# Reading a nanobody interface on a MazF-like toxin

The target, a PemK-like, MazF-like toxin of a type II toxin-antitoxin system from Burkholderiales: MAAPSKDGRIQPGCTLLIPSGPNGKSHLFVVVMDSRVINGQEHLLLASFSTVKKDLPHDKTCLVKANEHPFVHVESFVSYSQLRSETVEHVLARLDDGVFTVKSAISTTLLARIKAGLTAGRVPRYIKDDWGV

The starting nanobody: QVQLVESGGGLVQAGGSLRLSCAASGFTSNIHSVWWYRQAPGKEREWVAAINISGSTKWYADSVKGRFTISRDNAKNTVYLQMNSLKPEDTAVYYCNVDELLEAFSFIDYWGQGTQVTVSA

In silico complex, binder last:
Amino acid sequence: MAAPSKDGRIQPGCTLLIPSGPNGKSHLFVVVMDSRVINGQEHLLLASFSTVKKDLPHDKTCLVKANEHPFVHVESFVSYSQLRSETVEHVLARLDDGVFTVKSAISTTLLARIKAGLTAGRVPRYIKDDWGV
Amino acid sequence: QVQLVESGGGLVQAGGSLRLSCAASGFTSNIHSVWWYRQAPGKEREWVAAINISGSTKWYADSVKGRFTISRDNAKNTVYLQMNSLKPEDTAVYYCNVDELLEAFSFIDYWGQGTQVTVSA
């Protein structure tokens, strides 16, 4: 097994602001764990947050309090159903050309809670298979 | 529409201080996190400090913690970076960056044009 990437921008707990289509909108993603090789290419596992809204159901596996990160303004939750697996090559290329933006890392405590939730959250089957969670 | 103008850069000797300003205009009622980034020649752009909209919570990169202080004056729509104990490795173009929150967890980010900071040995 090849060693995980050592690039400091994609270590567990790092966050990236990633465009979500042509509309100029972006979303924040957290690198959840060390990169791993999947189908011959090195990949990152990325998790996002969503705002807790009154009277709407949400995944309660990992709740995030306001100001635990600059992007978490109000109580939020980790969106395990929207976990993404992306190649390291693609992510680094988009960081190098400025399309993705590095934001501050999450705390080690929050990272540990996110990782613990991988077994209990609503994780897509292909992510479970590829990442052994 | 949204405009960010940095100022306060310049030439300073190692150990000196500078105060950068980021004047913002065109913001409405949207929630914003405000960041300072820097980029030295031949290096990747890196964040150094961030502040939440109320100014109550601040974040710093390890490389500047204890030397730099971020603050904001909401009456003036201005964010400041007080840089003390400057080192030659702090030499960079410093950029202001603002993230405008839309609905859900969707953001639009804005960048200023930057202000040069040069720290001589």

The site on the target includes a loop from N67 to H73, a loop from T101 to S104, and strands carrying L17, S26, F49 and S50. The nanobody meets it with its three CDR loops and part of its framework. Numbering runs sequentially along each chain, without an antibody scheme.

All structures and binding outcomes here are computed, not measured. Each mutant is made from and compared with the current lead, initially the starting nanobody.

## I31T, W35L and N52G

What happens when CDR1 takes I31T and W35L, and CDR2 takes N52G?

Result: The swaps are predicted to destabilize the complex greatly. In the lead, W35 lies against target P70, F71, K103 and S104, N52 hydrogen-bonds to target N67, and I31 has no lasting contact. The mutant cannot be placed reliably. Leucine probably covers too little surface, though the lost hydrogen bond may matter too.

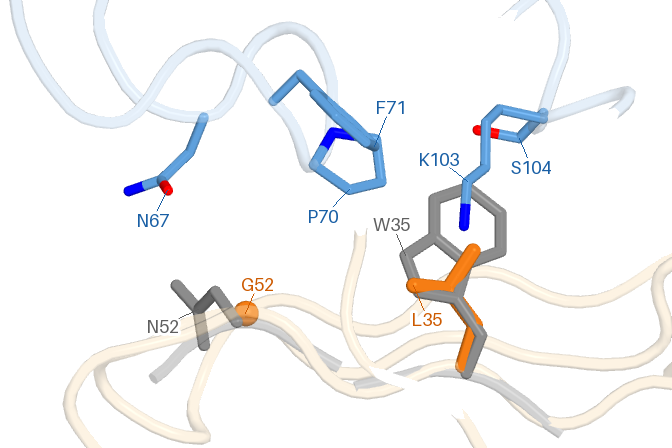
W35L and N52G laid onto the lead's pose near target N67, P70, F71, K103 and S104, with old side chains gray, new ones orange and target residues blue. Here and below, any dashes link polar atoms that lie close in one sampled model; only those that persist from model to model count as bonds in the text.

## I31T, W35V and A104L

How does the nanobody fare with I31T, W35V and, in CDR3, A104L?

Result: This mutant is expected to be a much weaker binder, and its position is uncertain. A104 only grazes target K53, whereas W35 spans both target loops. Valine is unlikely to bridge them, although both mutants so far also share I31T.

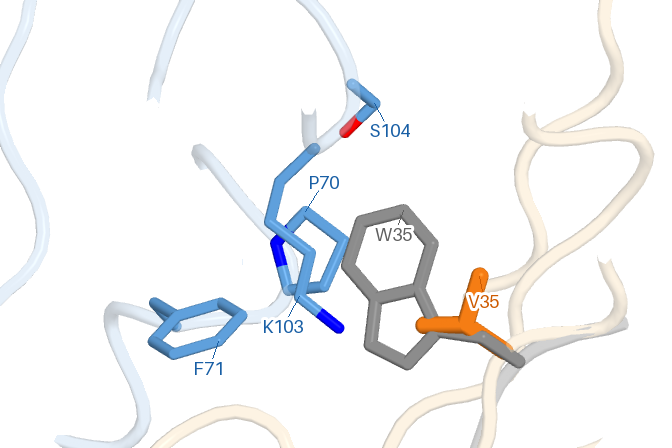
W35V laid onto the lead's pose near target P70, F71, K103 and S104.

## I31S and A104N

What follows from two polar swaps, I31S and A104N?

Result: The pair is predicted to destabilize the complex. Binder position 31 stays off the target, while N104 meets target S50 and hydrogen-bonds to the T51 backbone. Other contacts form around target P70 and H73, but binder Y37 leaves target T101. These contacts, mostly gains, do not explain the decline.

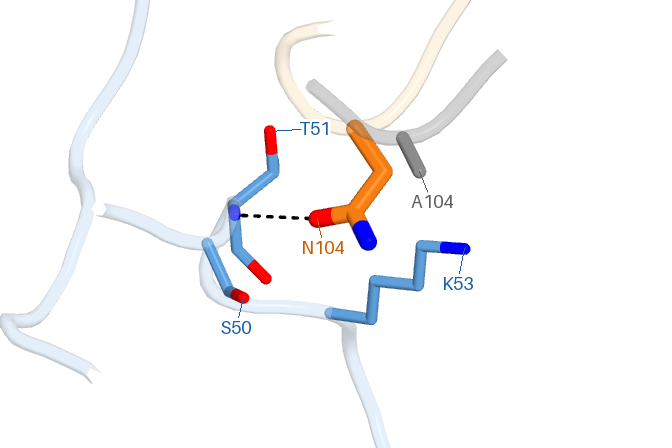
A104N with target S50, T51 and K53.

## D99Y, A104P and F105H

How does CDR3 respond to D99Y, A104P and F105H?

Result: A far weaker binder is expected, with no dependable pose. In the lead, D99 touches target F71 and forms a salt bridge with K103, while F105 rests against target F49, S50, F71 and V72. Losing the charge, making the ring more polar or stiffening the loop with proline could each contribute.

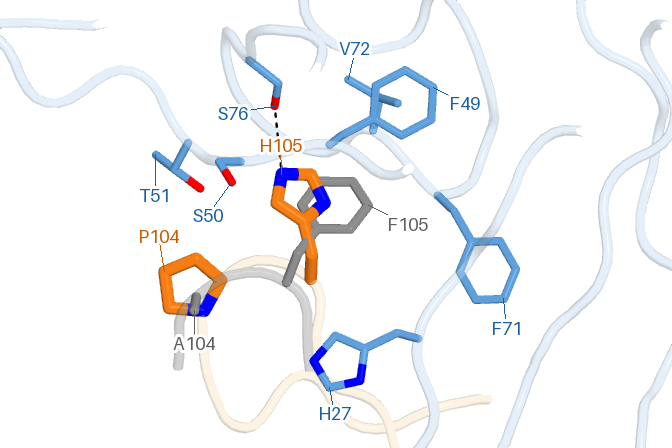
F105H and A104P with target H27, F49, S50, T51, F71, V72 and S76.

## F105V and F107M

What if two CDR3 rings become aliphatic through F105V and F107M?

Result: Strong destabilization of the complex is predicted, and the mutant's placement is unresolved. Like F105, binder F107 touches target F71, and it also makes a backbone hydrogen bond with target S26. Removing both rings may leave this nonpolar patch poorly covered.

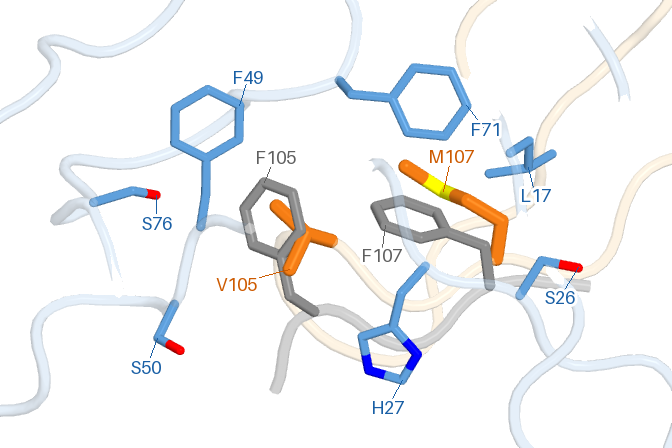
F105V and F107M with target L17, S26, H27, F49, S50, F71 and S76.

## T57G and A104G

What do two glycines do, T57G in CDR2 and A104G in CDR3?

Result: They are predicted to stabilize the complex greatly, and this mutant becomes the current lead. Position 57 gives up its contact with target N67, and position 104 brushes target H27 instead of K53. Contacts do not account for the gain. Glycine allows unusual backbone angles, so either loop may settle more comfortably.

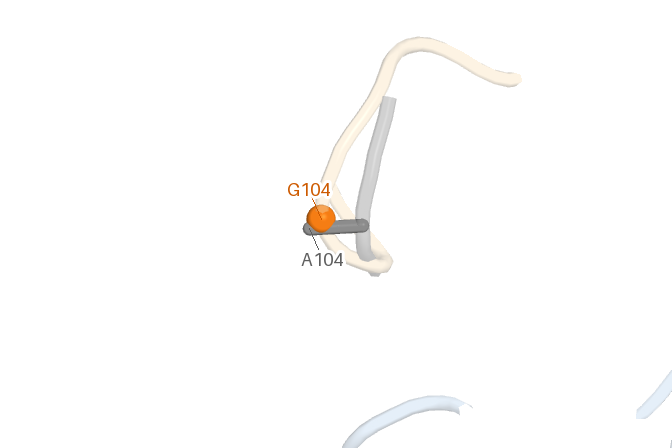
A104G, with no target residue close enough to draw.

## W59R and D109P

Where do W59R in CDR2 and D109P in CDR3 take the design?

Result: The mutant is expected to bind much more weakly. W59 covers target N67, H69 and P70; arginine keeps P70 and hydrogen-bonds to the N67 backbone, but loses H69. Proline only skims target L17, where D109 rests, and binder H32 loses its hydrogen bond to the target F71 backbone. Losing the broad ring or constraining CDR3 could be responsible.

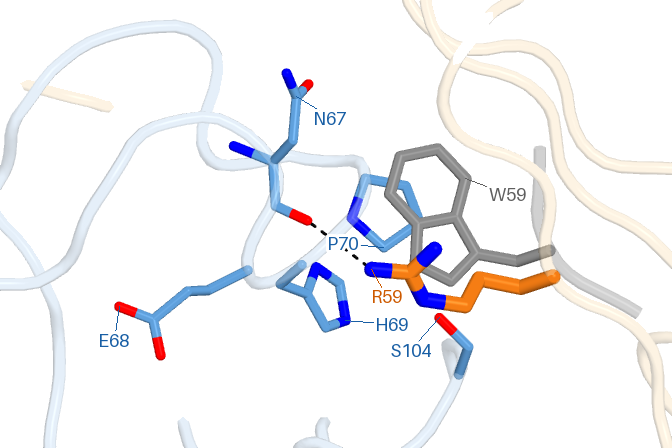
W59R with target N67, E68, H69, P70 and S104.

## S33Q and G104N

What comes of adding two amides, S33Q in CDR1 and G104N in CDR3?

Result: The complex is predicted to be heavily destabilized, with no trustworthy pose. S33 lightly touches target P70 and F71, so glutamine may crowd them. Asparagine also removes whatever freedom G104 supplies beside target H27.

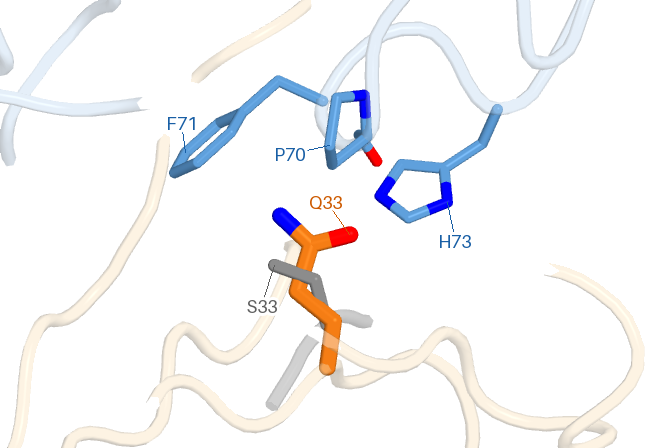
S33Q with target P70, F71 and H73.

## I53L, S56D and D99Y

How do I53L and S56D in CDR2 combine with D99Y?

Result: Expect a much weaker binder, whose placement remains in doubt. I53 makes no lasting contact, and S56 just reaches target N67. Tyrosine cannot reproduce the salt bridge from D99 to target K103, making it the likeliest cause, though it is never tested alone.

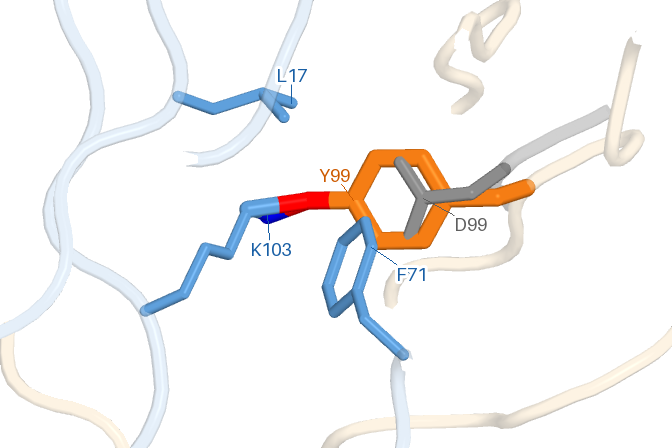
D99Y with target L17, F71 and K103.

## S33E

What does S33E do on its own?

Result: This single swap is predicted to destabilize the complex severely, leaving no reliable pose. Serine sits at the edge of target P70 and F71, which offer glutamate no countercharge. Taken with the S33Q mutant, this suggests little room for a long polar side chain.

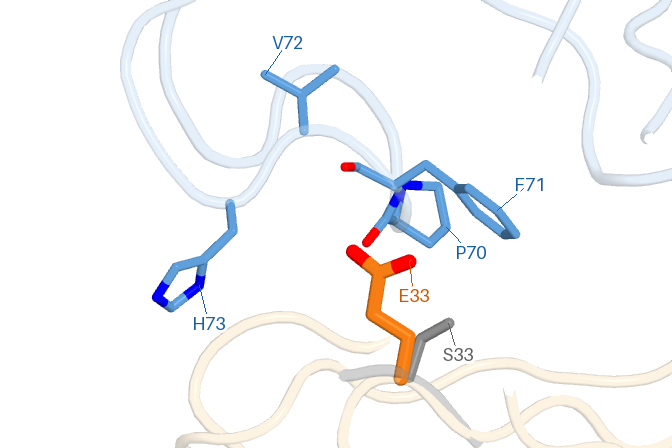
S33E laid onto the lead's pose near target P70, F71, V72 and H73.

## H32I

What about the neighboring CDR1 swap, H32I?

Result: The mutant is expected to be a stronger binder and takes over as the current lead. Histidine hydrogen-bonds to the backbone of target P70 and F71 and lies against F71 and H73. Isoleucine drops the hydrogen bonds but keeps both ring contacts, while binder S33 gains target P70 and binder W47 gains target K103. Nonpolar fit seems to count for more here than those bonds.

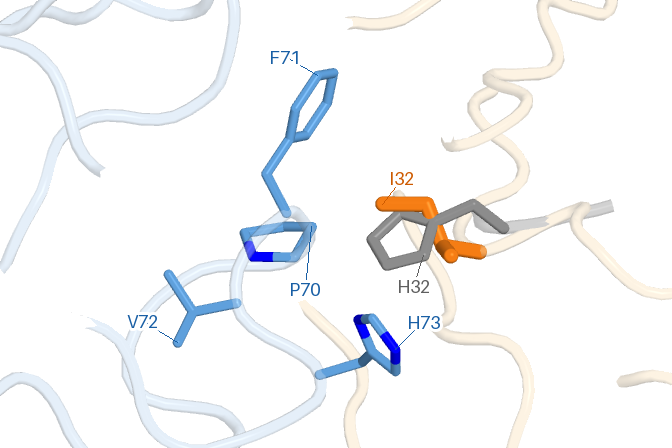
H32I with target P70, F71, V72 and H73.

## I32M and F107P

What is the effect of pairing I32M with F107P?

Result: A large destabilization is predicted, and the pose becomes uncertain. Both original residues touch target F71. Proline lacks the ring of F107 and has no backbone NH, which may disrupt the pairing with target S26. Flexible methionine may also fit less snugly than isoleucine.

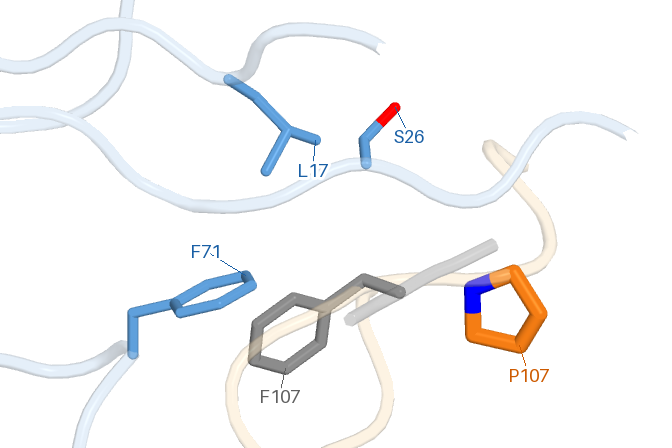
F107P with target L17, S26 and F71.

## N97Q

Does lengthening a CDR3 amide with N97Q matter?

Result: Predicted stability is about the same, so the lead stays. Glutamine keeps the hydrogen bond to target K103, although binder S33 slips off target P70. The flexible lysine can apparently meet an amide of either length.

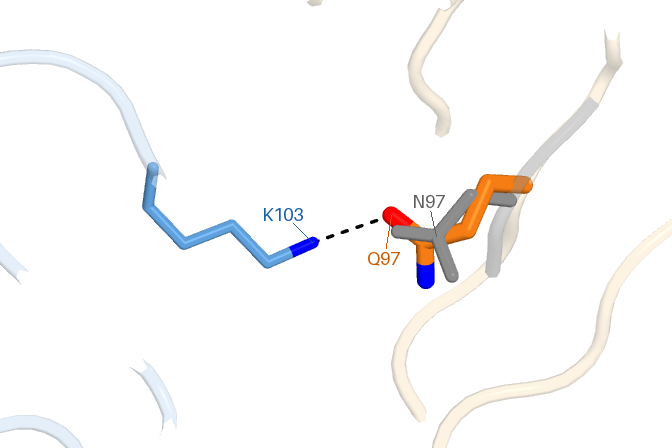
N97Q with target K103.

## S56E and S106G

How does the complex take S56E in CDR2 with S106G in CDR3?

Result: The swaps are predicted to destabilize it sharply. Glutamate loses the hydrogen bond that S56 makes to target N67 in this lead, and glycine only brushes target H27, where S106 sits. Binder F105 also leaves target F49 and S50, hinting that CDR3 shifts, and binder E44 approaches the like-charged target D7.

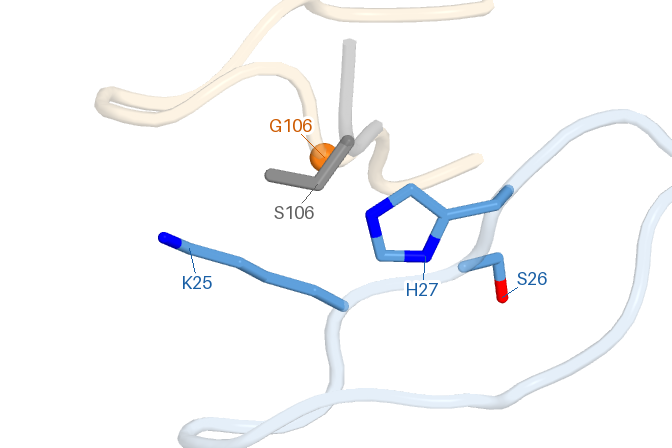
S106G with target K25, S26 and H27.

## A50F

What happens when A50F puts a ring into CDR2?

Result: A much weaker binder is expected. Alanine scarcely reaches target P70, whereas phenylalanine presses against both P70 and S104. However, binder S33 and W35 lose target P70, and binder I32 loses target H73. The ring appears to displace its neighbors from the target loop.

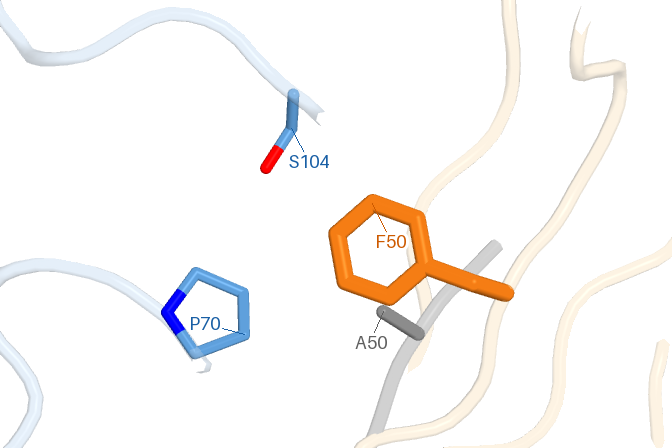
A50F with target P70 and S104.

## F105M, I108R and D109S

What do F105M, I108R and D109S do together in CDR3?

Result: They are predicted to stabilize the complex, making this the current lead. Methionine keeps target F49 and S50 and trades F71 for T51. Arginine hydrogen-bonds to the target N23 backbone, where isoleucine only skims G24, and serine loosens the contact with target L17. A long, adaptable side chain at 105 or the new hydrogen bond may help, but no swap is isolated.

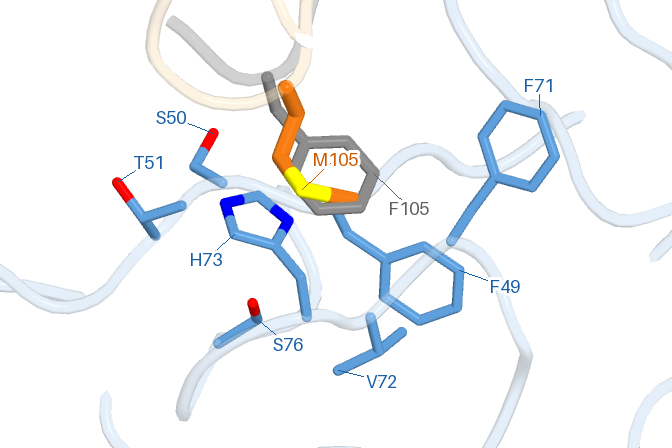
F105M with target F49, S50, T51, F71, V72, H73 and S76.

## I32T and W35F

How does CDR1 fare with I32T and W35F?

Result: This mutant is expected to be a far weaker binder. Phenylalanine reaches the same target residues as W35, but threonine leaves target F71 and H73 and only grazes P70. Binder S33 gains a hydrogen bond to the target P70 backbone. The lost nonpolar contact at 32 is a plausible cause, though the smaller ring at 35 may share the blame.

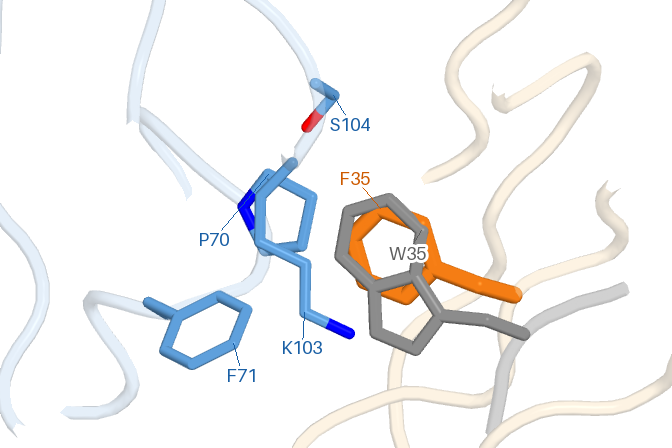
W35F with target P70, F71, K103 and S104.

## S56V

What changes with S56V in CDR2?

Result: The mutant is expected to bind about as well as the lead, which is kept. Serine now only brushes target N67, and valine makes no lasting contact, so this peripheral position seems to tolerate a small neutral swap.

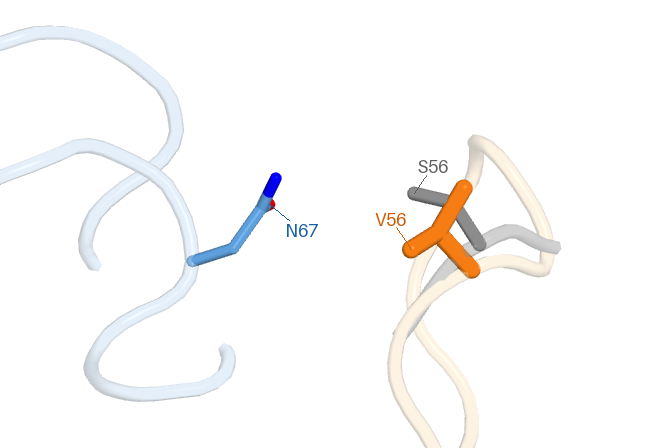
S56V with target N67.

## The design and its target

The best design overall carries H32I, T57G, A104G, F105M, I108R and D109S. Its interface is modelled with confidence, and it is expected to be a much stronger binder than the start.

Its sequence: QVQLVESGGGLVQAGGSLRLSCAASGFTSNIISVWWYRQAPGKEREWVAAINISGSGKWYADSVKGRFTISRDNAKNTVYLQMNSLKPEDTAVYYCNVDELLEGMSFRSYWGQGTQVTVSA

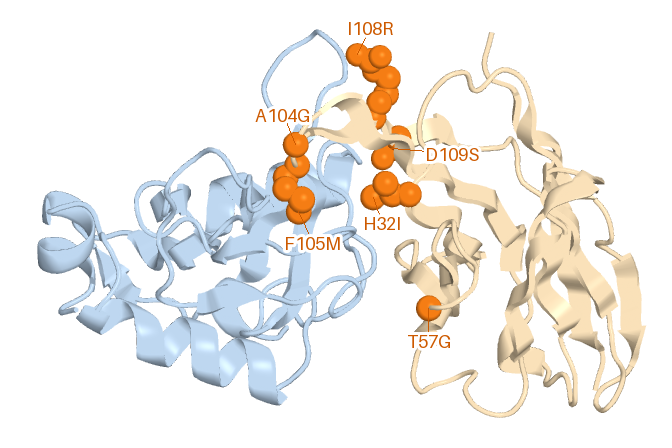
The final complex, with the target pale blue, the binder pale orange and side chains that differ from the start as orange spheres.

The predictions favor nonpolar cover for target P70, F71 and H73, supplied by binder I32, W35, W59 and F107. Target K103 is met by polar partners: the charge of binder D99, the hydroxyl of Y37 and an amide at 97. Around this core, binder N52 hydrogen-bonds to target N67, and E44 pairs with target R9.

In CDR3, the favored arrangement has a long nonpolar side chain at 105 against target F49 and S50, the backbone of 107 paired with target S26, and R108 reaching target N23. Glycines at binder positions 57 and 104 are favored as a pair.

The predictions argue most directly against glutamate at binder position 33 and a bulky ring at 50. With less certainty, since the swaps come in groups, they also disfavor shrinking W35, removing the charge of D99, and placing proline at 104, 107 or 109.